A lone tyrosine was the only aromatic residue in the site addressed on the target, a bacterial cytochrome c from Pseudomonadota. Nearby lay an alanine-rich helical surface, an aspartate and lysine side by side, and a valine-rich loop. The binder was a 75-residue minibinder with two helices joined by a loop. All structures and binding effects described here were computed, and none was measured in the laboratory.

Target sequence: MRATPTKPILALTLASLLGACAHPGRHEQEAAGFVPGLGEIMAQTATRHAKLWFAGQAQNWALAAYEVDELHEGIEDAGKYHPTHKDIRQPIPDLLAQYLDQPLAALDQAVKTKNQQAFIANYDKLTAACNACHQATEFGFNVVVRPSFNPFANQAF

Starting binder sequence: QQEMEEREREMEERRREFMEDFPDFFSDFFKNNGKSSSSGSGSSSSSKKKLQKAFENAFEQQMEAQMEQMERAQQ

Backbone model:
């Protein structure tokens, strides 16, 4: 590397943050482009599923609506970033739509109408949809349940 | 001992409510799809029965798992 001019080289190290030549992967990109794994997306989704229960039980419908939206987004991301996974023969977005579209819509409606009885019933149906998809794809060892206690010491519901 | 019996009674009530509500849930599930061709949508009687069975099996699985977790929390 020739430092002629020497001072613009220092600017070039800053300009690599501005230019199209800024491949962040020289230092911070250990692999070509970052895409979260399906398991990472499902772990985030599991947190939202749990928080949703406590929000609905507290009748914090604003937080419940937020958690339903986050669940829906995570499910969309799972299908978008992982259209195929391992030896699963059906496309992931088709499986997610088949099992989850109706339970999510029913749960969303219960939250929008602030109907706690419908929320509780449809939460069980959503949870069953999660597990049915896991069973249908030979991932039935992943069992999602209604939370039995609140593990979120740092979340107000 | 009394607390375990009450929990089991509550779990059985949830199971009964889930199974009773399920035909209506499935009716709504296909309500708008009933206007489209059922052969084109894959909404045959066999497909509905398969999906219903999958949900029932998954619900029983999650209820058993939850009951085991609650039992361990009391140990």

Each variant was made from, and compared with, the best design so far, termed the reference. All mutations were in the binder, and every residue numbered above 75 belongs to the target.

## Variant 1

For binding to the target, D21Y+A58G was predicted to be detrimental. In the binder's first helix, Asp21 had formed a salt bridge with target Lys125, whereas the uncharged tyrosine hydrogen-bonded to Gln117 and lay against Ala121. In the second helix, Gly58 gave up the alanine's packing on target Ala128, Asn131 and Ala132 for a backbone hydrogen bond to Asn131. Either loss could have contributed.

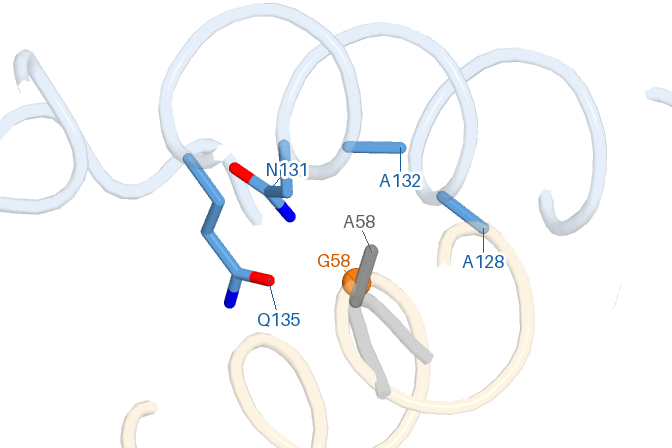
A58G is shown near target Ala128, Asn131 and Ala132, with the old side chain in gray, the new residue in orange and target residues in blue. In every panel, a dashed line is a polar contact in that particular model; the description keeps to bonds found in a majority of the models.

## Variant 2

L51M+Q62M made predicted binding weaker. Met51, in the second helix, kept the leucine's contact with target Tyr99 and also reached Gln98. Met62 still packed on Thr127 and Ala128, but lacked the amide with which glutamine had hydrogen-bonded to Asn131 and the backbone of Asp124 and Ala128. Binder Phe55 and Phe59 also lost contacts, so the cost could not be assigned to those bonds alone.

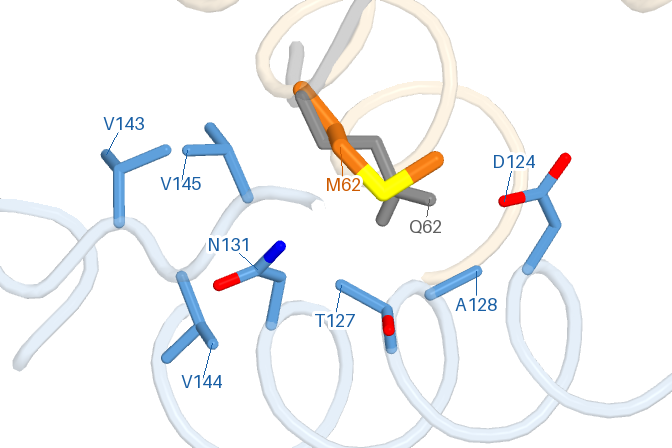
Q62M is shown with target Asp124, Thr127, Ala128 and Asn131.

## Variant 3

With F29I+A58G+Q66E, affinity was expected to increase, and this variant became the reference. Ile29, in the first helix, retained the contact with target Gln102 and added Pro103, a suitable partner for an aliphatic side chain. Gly58 only grazed the surface that alanine had packed against. Glu66 preserved the glutamine's contacts with Val145 and Arg146, and its charge may have complemented the arginine, although no salt bridge appeared. No single mutation could be credited.

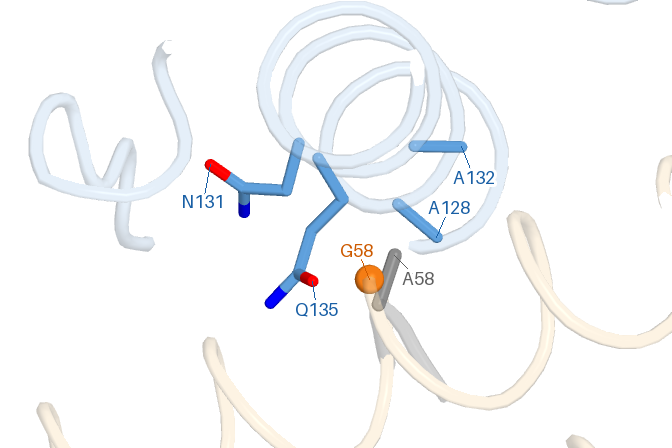
A58G is shown with target Ala128, Asn131, Ala132 and Gln135.

## Variant 4

Relative to the reference, R14M+D21N+E66F greatly weakened the modelled association. No reliable pose emerged, so the new contacts were unknown. Binder Arg14 and Asp21 had paired with target Asp124 and Lys125, respectively, and neutral side chains could sustain neither salt bridge. Phenylalanine also replaced an acid beside target Arg146. Lost charge complementarity was a plausible cause.

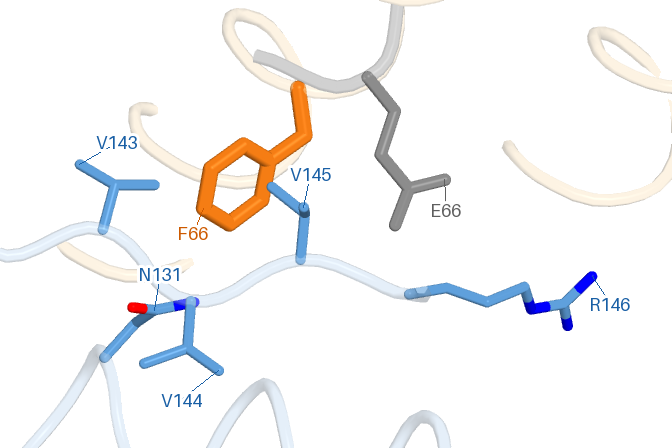
E66F is laid onto the earlier design's pose beside target Val143, Val145 and Arg146.

## Variant 5

With L51H+G58S+Q69E in place, computed binding was much weaker than for the reference, and the binder could not be placed with confidence. Histidine put a polar ring where leucine had packed on target Gln98 and Tyr99, while serine added bulk facing Ala128, Asn131 and Ala132. Both seemed likelier causes than the change at Gln69, which had only brushed Val145.

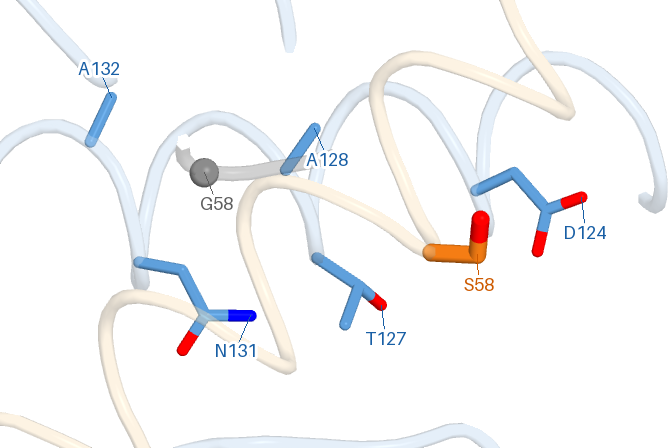
G58S is laid onto the earlier design's pose near target Ala128, Asn131 and Ala132.

## Variant 6

F18Y+F55L+G58Q was predicted to be highly detrimental, and its pose was unresolved. Tyrosine added a hydroxyl to a first-helix ring that had rested on target Lys125 and Ala128. Leucine shrank the side chain covering Tyr99, Ala129 and Ala132. Glutamine may have crowded the close approach of the helices at position 58, but this was not tested separately.

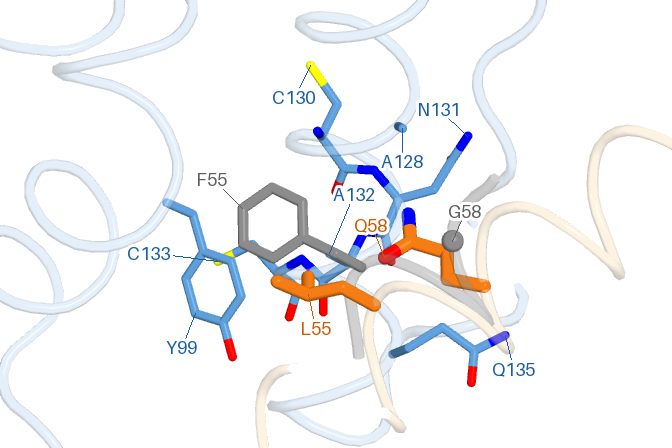
F55L and G58Q are laid onto the earlier design's pose near target Tyr99, Ala128, Asn131 and Ala132.

## Variant 7

F18A+A65I made predicted binding far weaker. Ala18 had no persistent contact with the target, whereas phenylalanine had covered Lys125 and Ala128. Ile65, in the second helix, packed on Val145, which alanine had scarcely reached. Binder Ile29 also left Pro103. The likeliest reading was that a small gain at the target loop could not replace the aromatic ring.

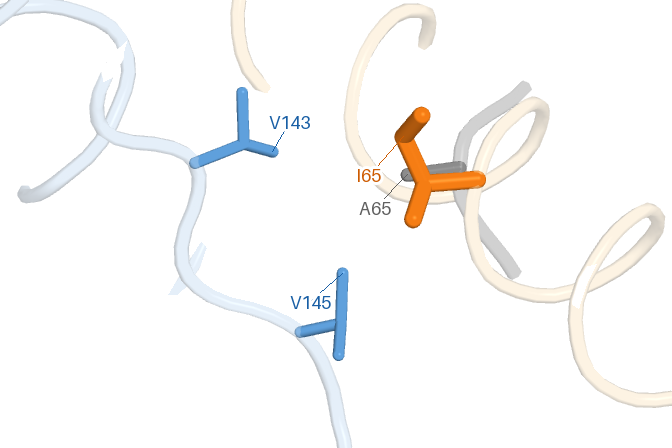
A65I is shown with target Val143 and Val145.

## Variant 8

With M11L+L51M, affinity was expected to rise, and both mutations were carried forward. Position 11 made no lasting target contact as either residue, and Met51 packed on Gln98 and Tyr99 as leucine had. Nearby, binder Ala54 gained contacts with Ala132 and Ala136, and Phe55 with Ala128, while some contacts farther along the helix were lost. The flexible methionine may have let the helix settle differently, but the contacts gave no clear explanation.

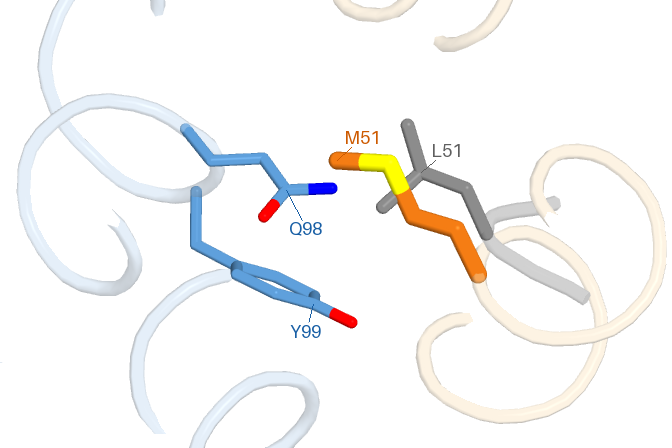
L51M is shown with target Gln98 and Tyr99.

## Variant 9

Relative to the reference, S43L+A65V did not appreciably alter the modelled association, and neither mutation was kept. Leu43, in the binder's loop, skimmed target Gln98, where serine had made no stable contact. Val65 packed on Val143 and Val145 more fully than alanine. These added nonpolar contacts apparently counted for little.

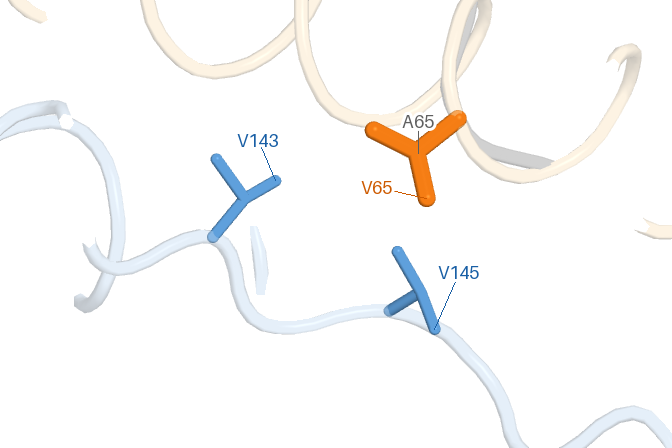
A65V is shown with target Val143 and Val145.

## Variant 10

With F30M+F55L+Q62M in place, computed binding was stronger, and this variant became the reference. Position 30 stayed clear of the target. Leu55 kept Ala129 and Ala132 but released Tyr99 and Ala128, and binder Ala54 now met the tyrosine. Met62 packed on Asp124, Thr127 and Ala128, and Gly58 formed a backbone hydrogen bond to Asn131.

Unlike in variant 2, the outgoing Gln62 had only been packing, on Thr127 and Val145, so methionine sacrificed no hydrogen bonds. That difference may have mattered. F55L, too, had appeared in a disfavored variant, showing that a combined result need not apply to each mutation.

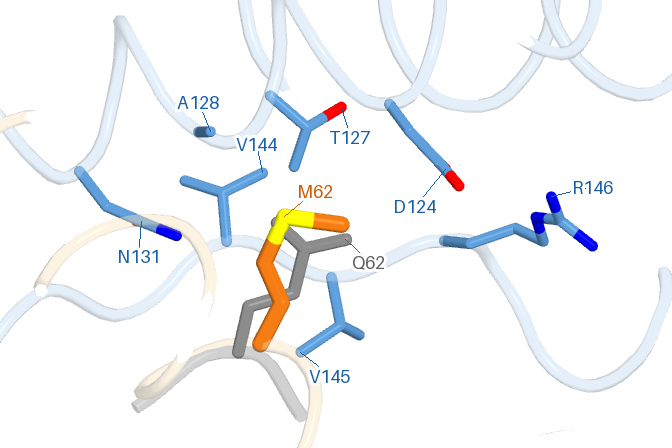
Q62M is shown with target Asp124, Thr127, Ala128 and Asn131.

## Variant 11

F25A+I29P+F59L was predicted to be strongly detrimental. Ala25 lost the ring's packing on target Pro103 and Lys125, and Pro29 lost the isoleucine's hold on Gln102 and Pro103. Position 59 remained marginal to Ala128. Binder Asp28, Asn32 and Asn33 also shed contacts, consistent with proline, which lacks a backbone amide hydrogen, disturbing this end of the first helix.

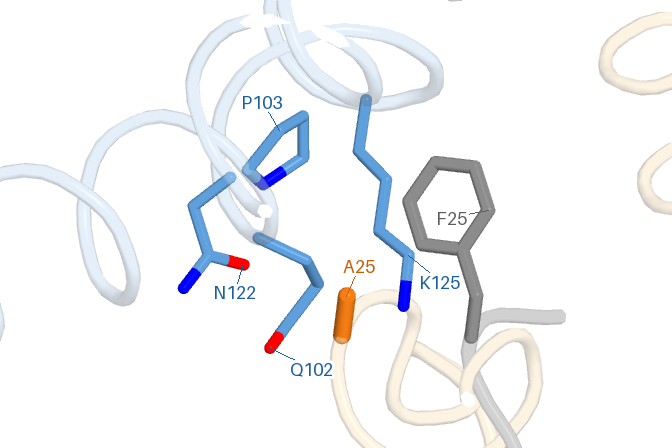
F25A is shown with target Gln102, Pro103 and Lys125.

## Variant 12

D21E+A65V left predicted binding essentially unchanged and was not adopted. Glu21 retained the salt bridge to target Lys125, and its longer chain also packed against the lysine. Val65 again reached Val143 and Val145, while binder Ala54 lost Tyr99. Either acid thus seemed adequate at position 21.

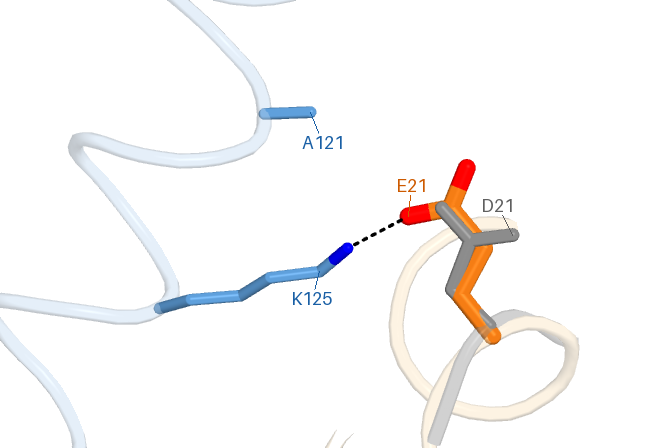
D21E is shown with target Ala121 and Lys125.

## Variant 13

With D21E+Q61R, affinity was expected to stay about level, and the reference stood. Glu21 again paired with target Lys125. In the second helix, Arg61 kept the contact with Val143 but lost the glutamine's hydrogen bonds to Gln135 and the Gly140 backbone. Those bonds appeared dispensable, unless the glutamate offset their loss.

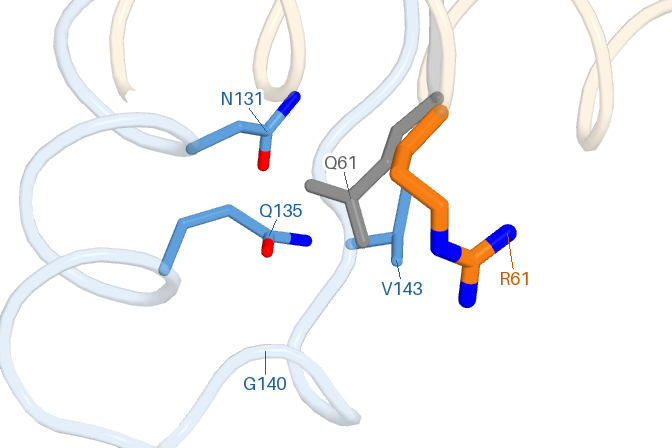
Q61R is shown with target Gln135, Gly140 and Val143.

## Variant 14

Relative to the reference, R14E+M62Q weakened the modelled association. Reversing the charge at position 14 exchanged partners: Glu14 formed a salt bridge with target Arg146 but now faced the like charge of Asp124. Gln62 packed only on Thr127, without the methionine's contacts to Asp124 and Ala128, and the bond from binder Gly58 to Asn131 disappeared. The new ion pair evidently did not compensate.

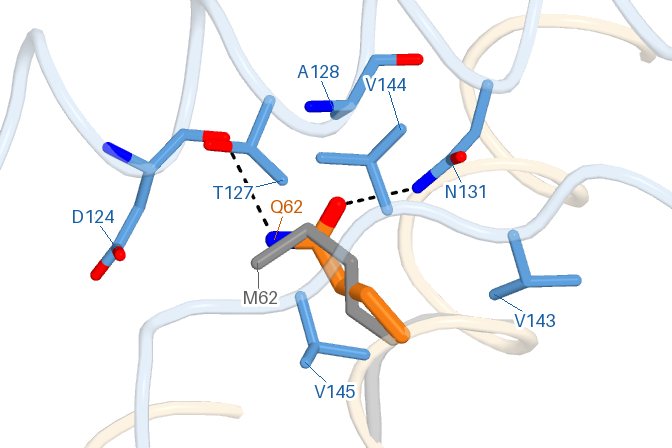
M62Q is shown with target Asp124, Thr127, Ala128 and Asn131.

## Variant 15

With R14N+F25I in place, computed binding was far weaker than for the reference. The short, neutral Asn14 lost target Asp124 and Arg146 and only grazed Ile120. Ile25 kept Lys125 but did not span to Pro103 as phenylalanine had. Binder Asp21 also lost its salt bridge and Phe18 left Ala128, suggesting that the first helix had loosened more broadly.

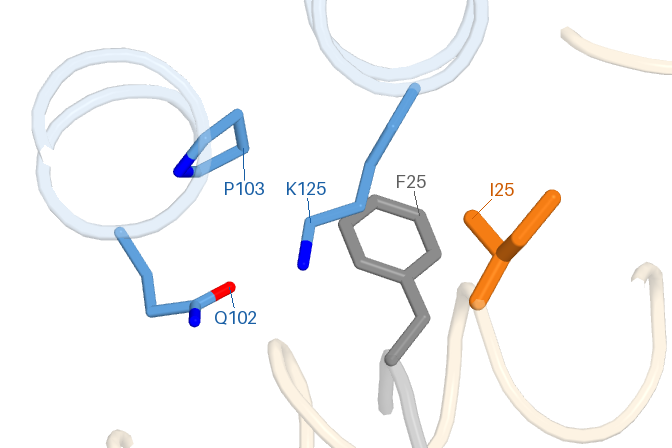
F25I is shown with target Gln102, Pro103 and Lys125.

## Variant 16

For binding to the target, R14M+N57D+Q61H was predicted to be unfavorable. Met14 still packed on target Arg146 but could not pair with Asp124. Asp57 made fuller contact with Gln135, and His61 kept a hydrogen bond to that residue while losing the one to Gly140. Binder Met62 slipped from Asp124 and Ala128. As position 61 had tolerated change before, the missing arginine was the likelier cause.

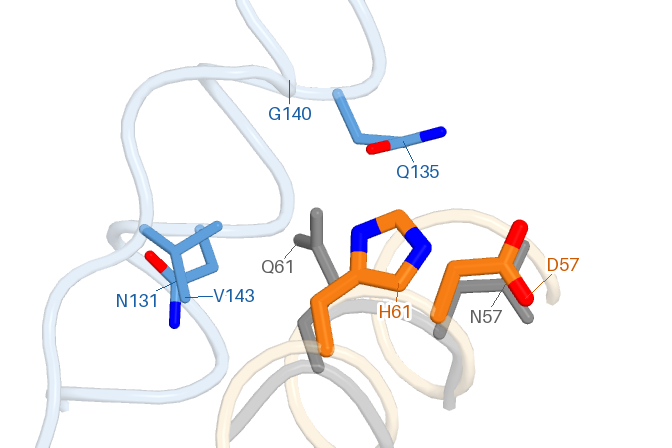
Q61H and N57D are shown with target Gln135, Gly140 and Val143.

## Variant 17

D21E+S36K+A65V made no real difference to predicted binding, and the reference was retained. Glu21 preserved the salt bridge to target Lys125, and Val65 packed on Val143 and Val145. Loop position 36 had no sustained target contact as serine or lysine. Together with variant 12, this suggested that the added charge there had little effect.

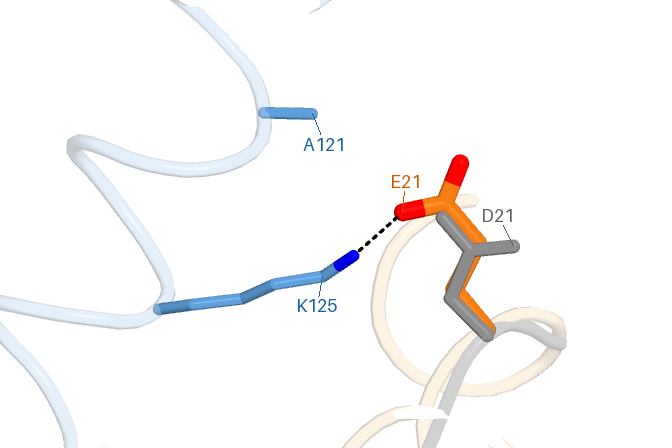
D21E is shown with target Ala121 and Lys125.

## Variant 18

With M51R+N57D+G58S, affinity was expected to fall sharply. Arg51 kept target Tyr99 but lost Gln98, bringing a charge to a packing position, and Asp57 remained peripheral to Gln135. Ser58 packed on Ala128, Asn131 and Ala132 and hydrogen-bonded to the Ala128 backbone, replacing the glycine's bond to Asn131. Binder Ala54, Gln61 and Met62 all lost contacts, as might happen if serine propped the helices apart.

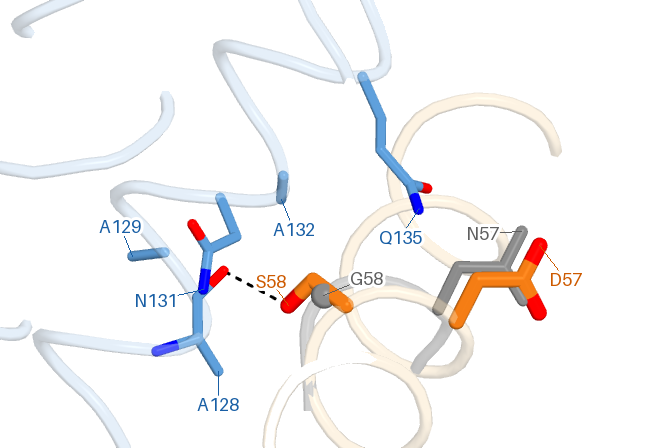
G58S and N57D are shown with target Ala128, Asn131, Ala132 and Gln135.

## Variant 19

Relative to the reference, D21H+F25M+L55V greatly weakened the modelled association. His21 scarcely touched target Lys125 and formed no salt bridge. Met25 retained Pro103 and Lys125, but binder Ile29, Asn32 and Asn33 lost contacts. Val55, shorter than leucine and less suited to a helix, met Ala128 instead of Ala129 and Ala132. Any of these mutations could have contributed.

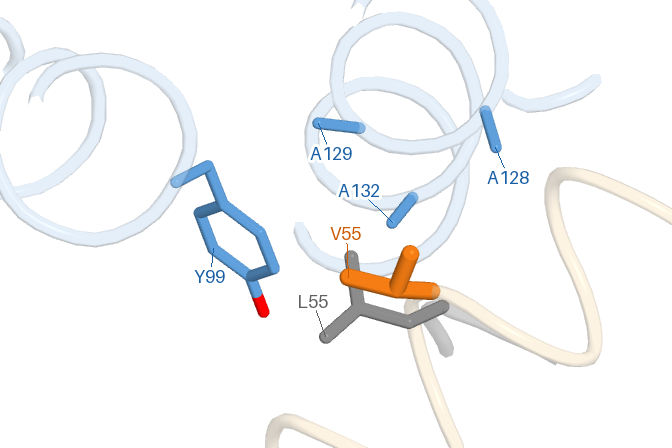
L55V is shown with target Tyr99, Ala128, Ala129 and Ala132.

## The resulting design

The best design overall was variant 10, which carried M11L+F29I+F30M+L51M+F55L+A58G+Q62M+Q66E. It was predicted to bind far better than the starting design, with a confidently modelled interface.

Final binder sequence: QQEMEERERELEERRREFMEDFPDFFSDIMKNNGKSSSSGSGSSSSSKKKMQKALENGFEQMMEAEMEQMERAQQ

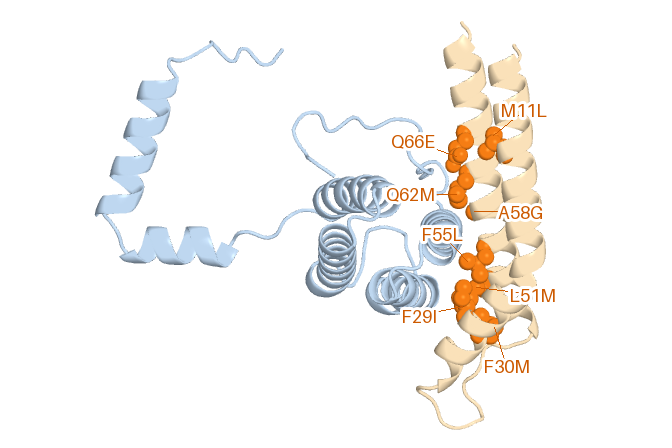
The final complex is shown with the target in pale blue, the binder in pale orange and the side chains that differ from the start as orange spheres.

## What the predictions favored

Because mutations were always combined, preferences at individual positions were inferences. On the binder's first helix, the predictions favored complementary charges: Arg14 opposite target Asp124, and either acid at position 21 opposite Lys125. They also favored Phe18 over Lys125 and Ala128, Phe25 over Pro103 and Lys125, and Ile29 against Gln102 and Pro103.

On the second helix, they favored nonpolar side chains sized to the surface: Met51 at target Gln98 and Tyr99, Leu55 at Ala129 and Ala132, and Met62 over Asp124, Thr127 and Ala128, the last only once glutamine there had no hydrogen bonds to lose. Position 58 appeared to need a very small residue, with glycine able to bond to Asn131 through its backbone. Glu66 held Val145 and the Arg146 backbone. Extra packing at position 65 and changes in the binder's loop brought no evident gain.

The predictions argued against replacing Arg14 or either first-helix phenylalanine at the interface, removing the charge at position 21, or placing proline at 29, histidine or arginine at 51, valine at 55, or anything larger than alanine at 58.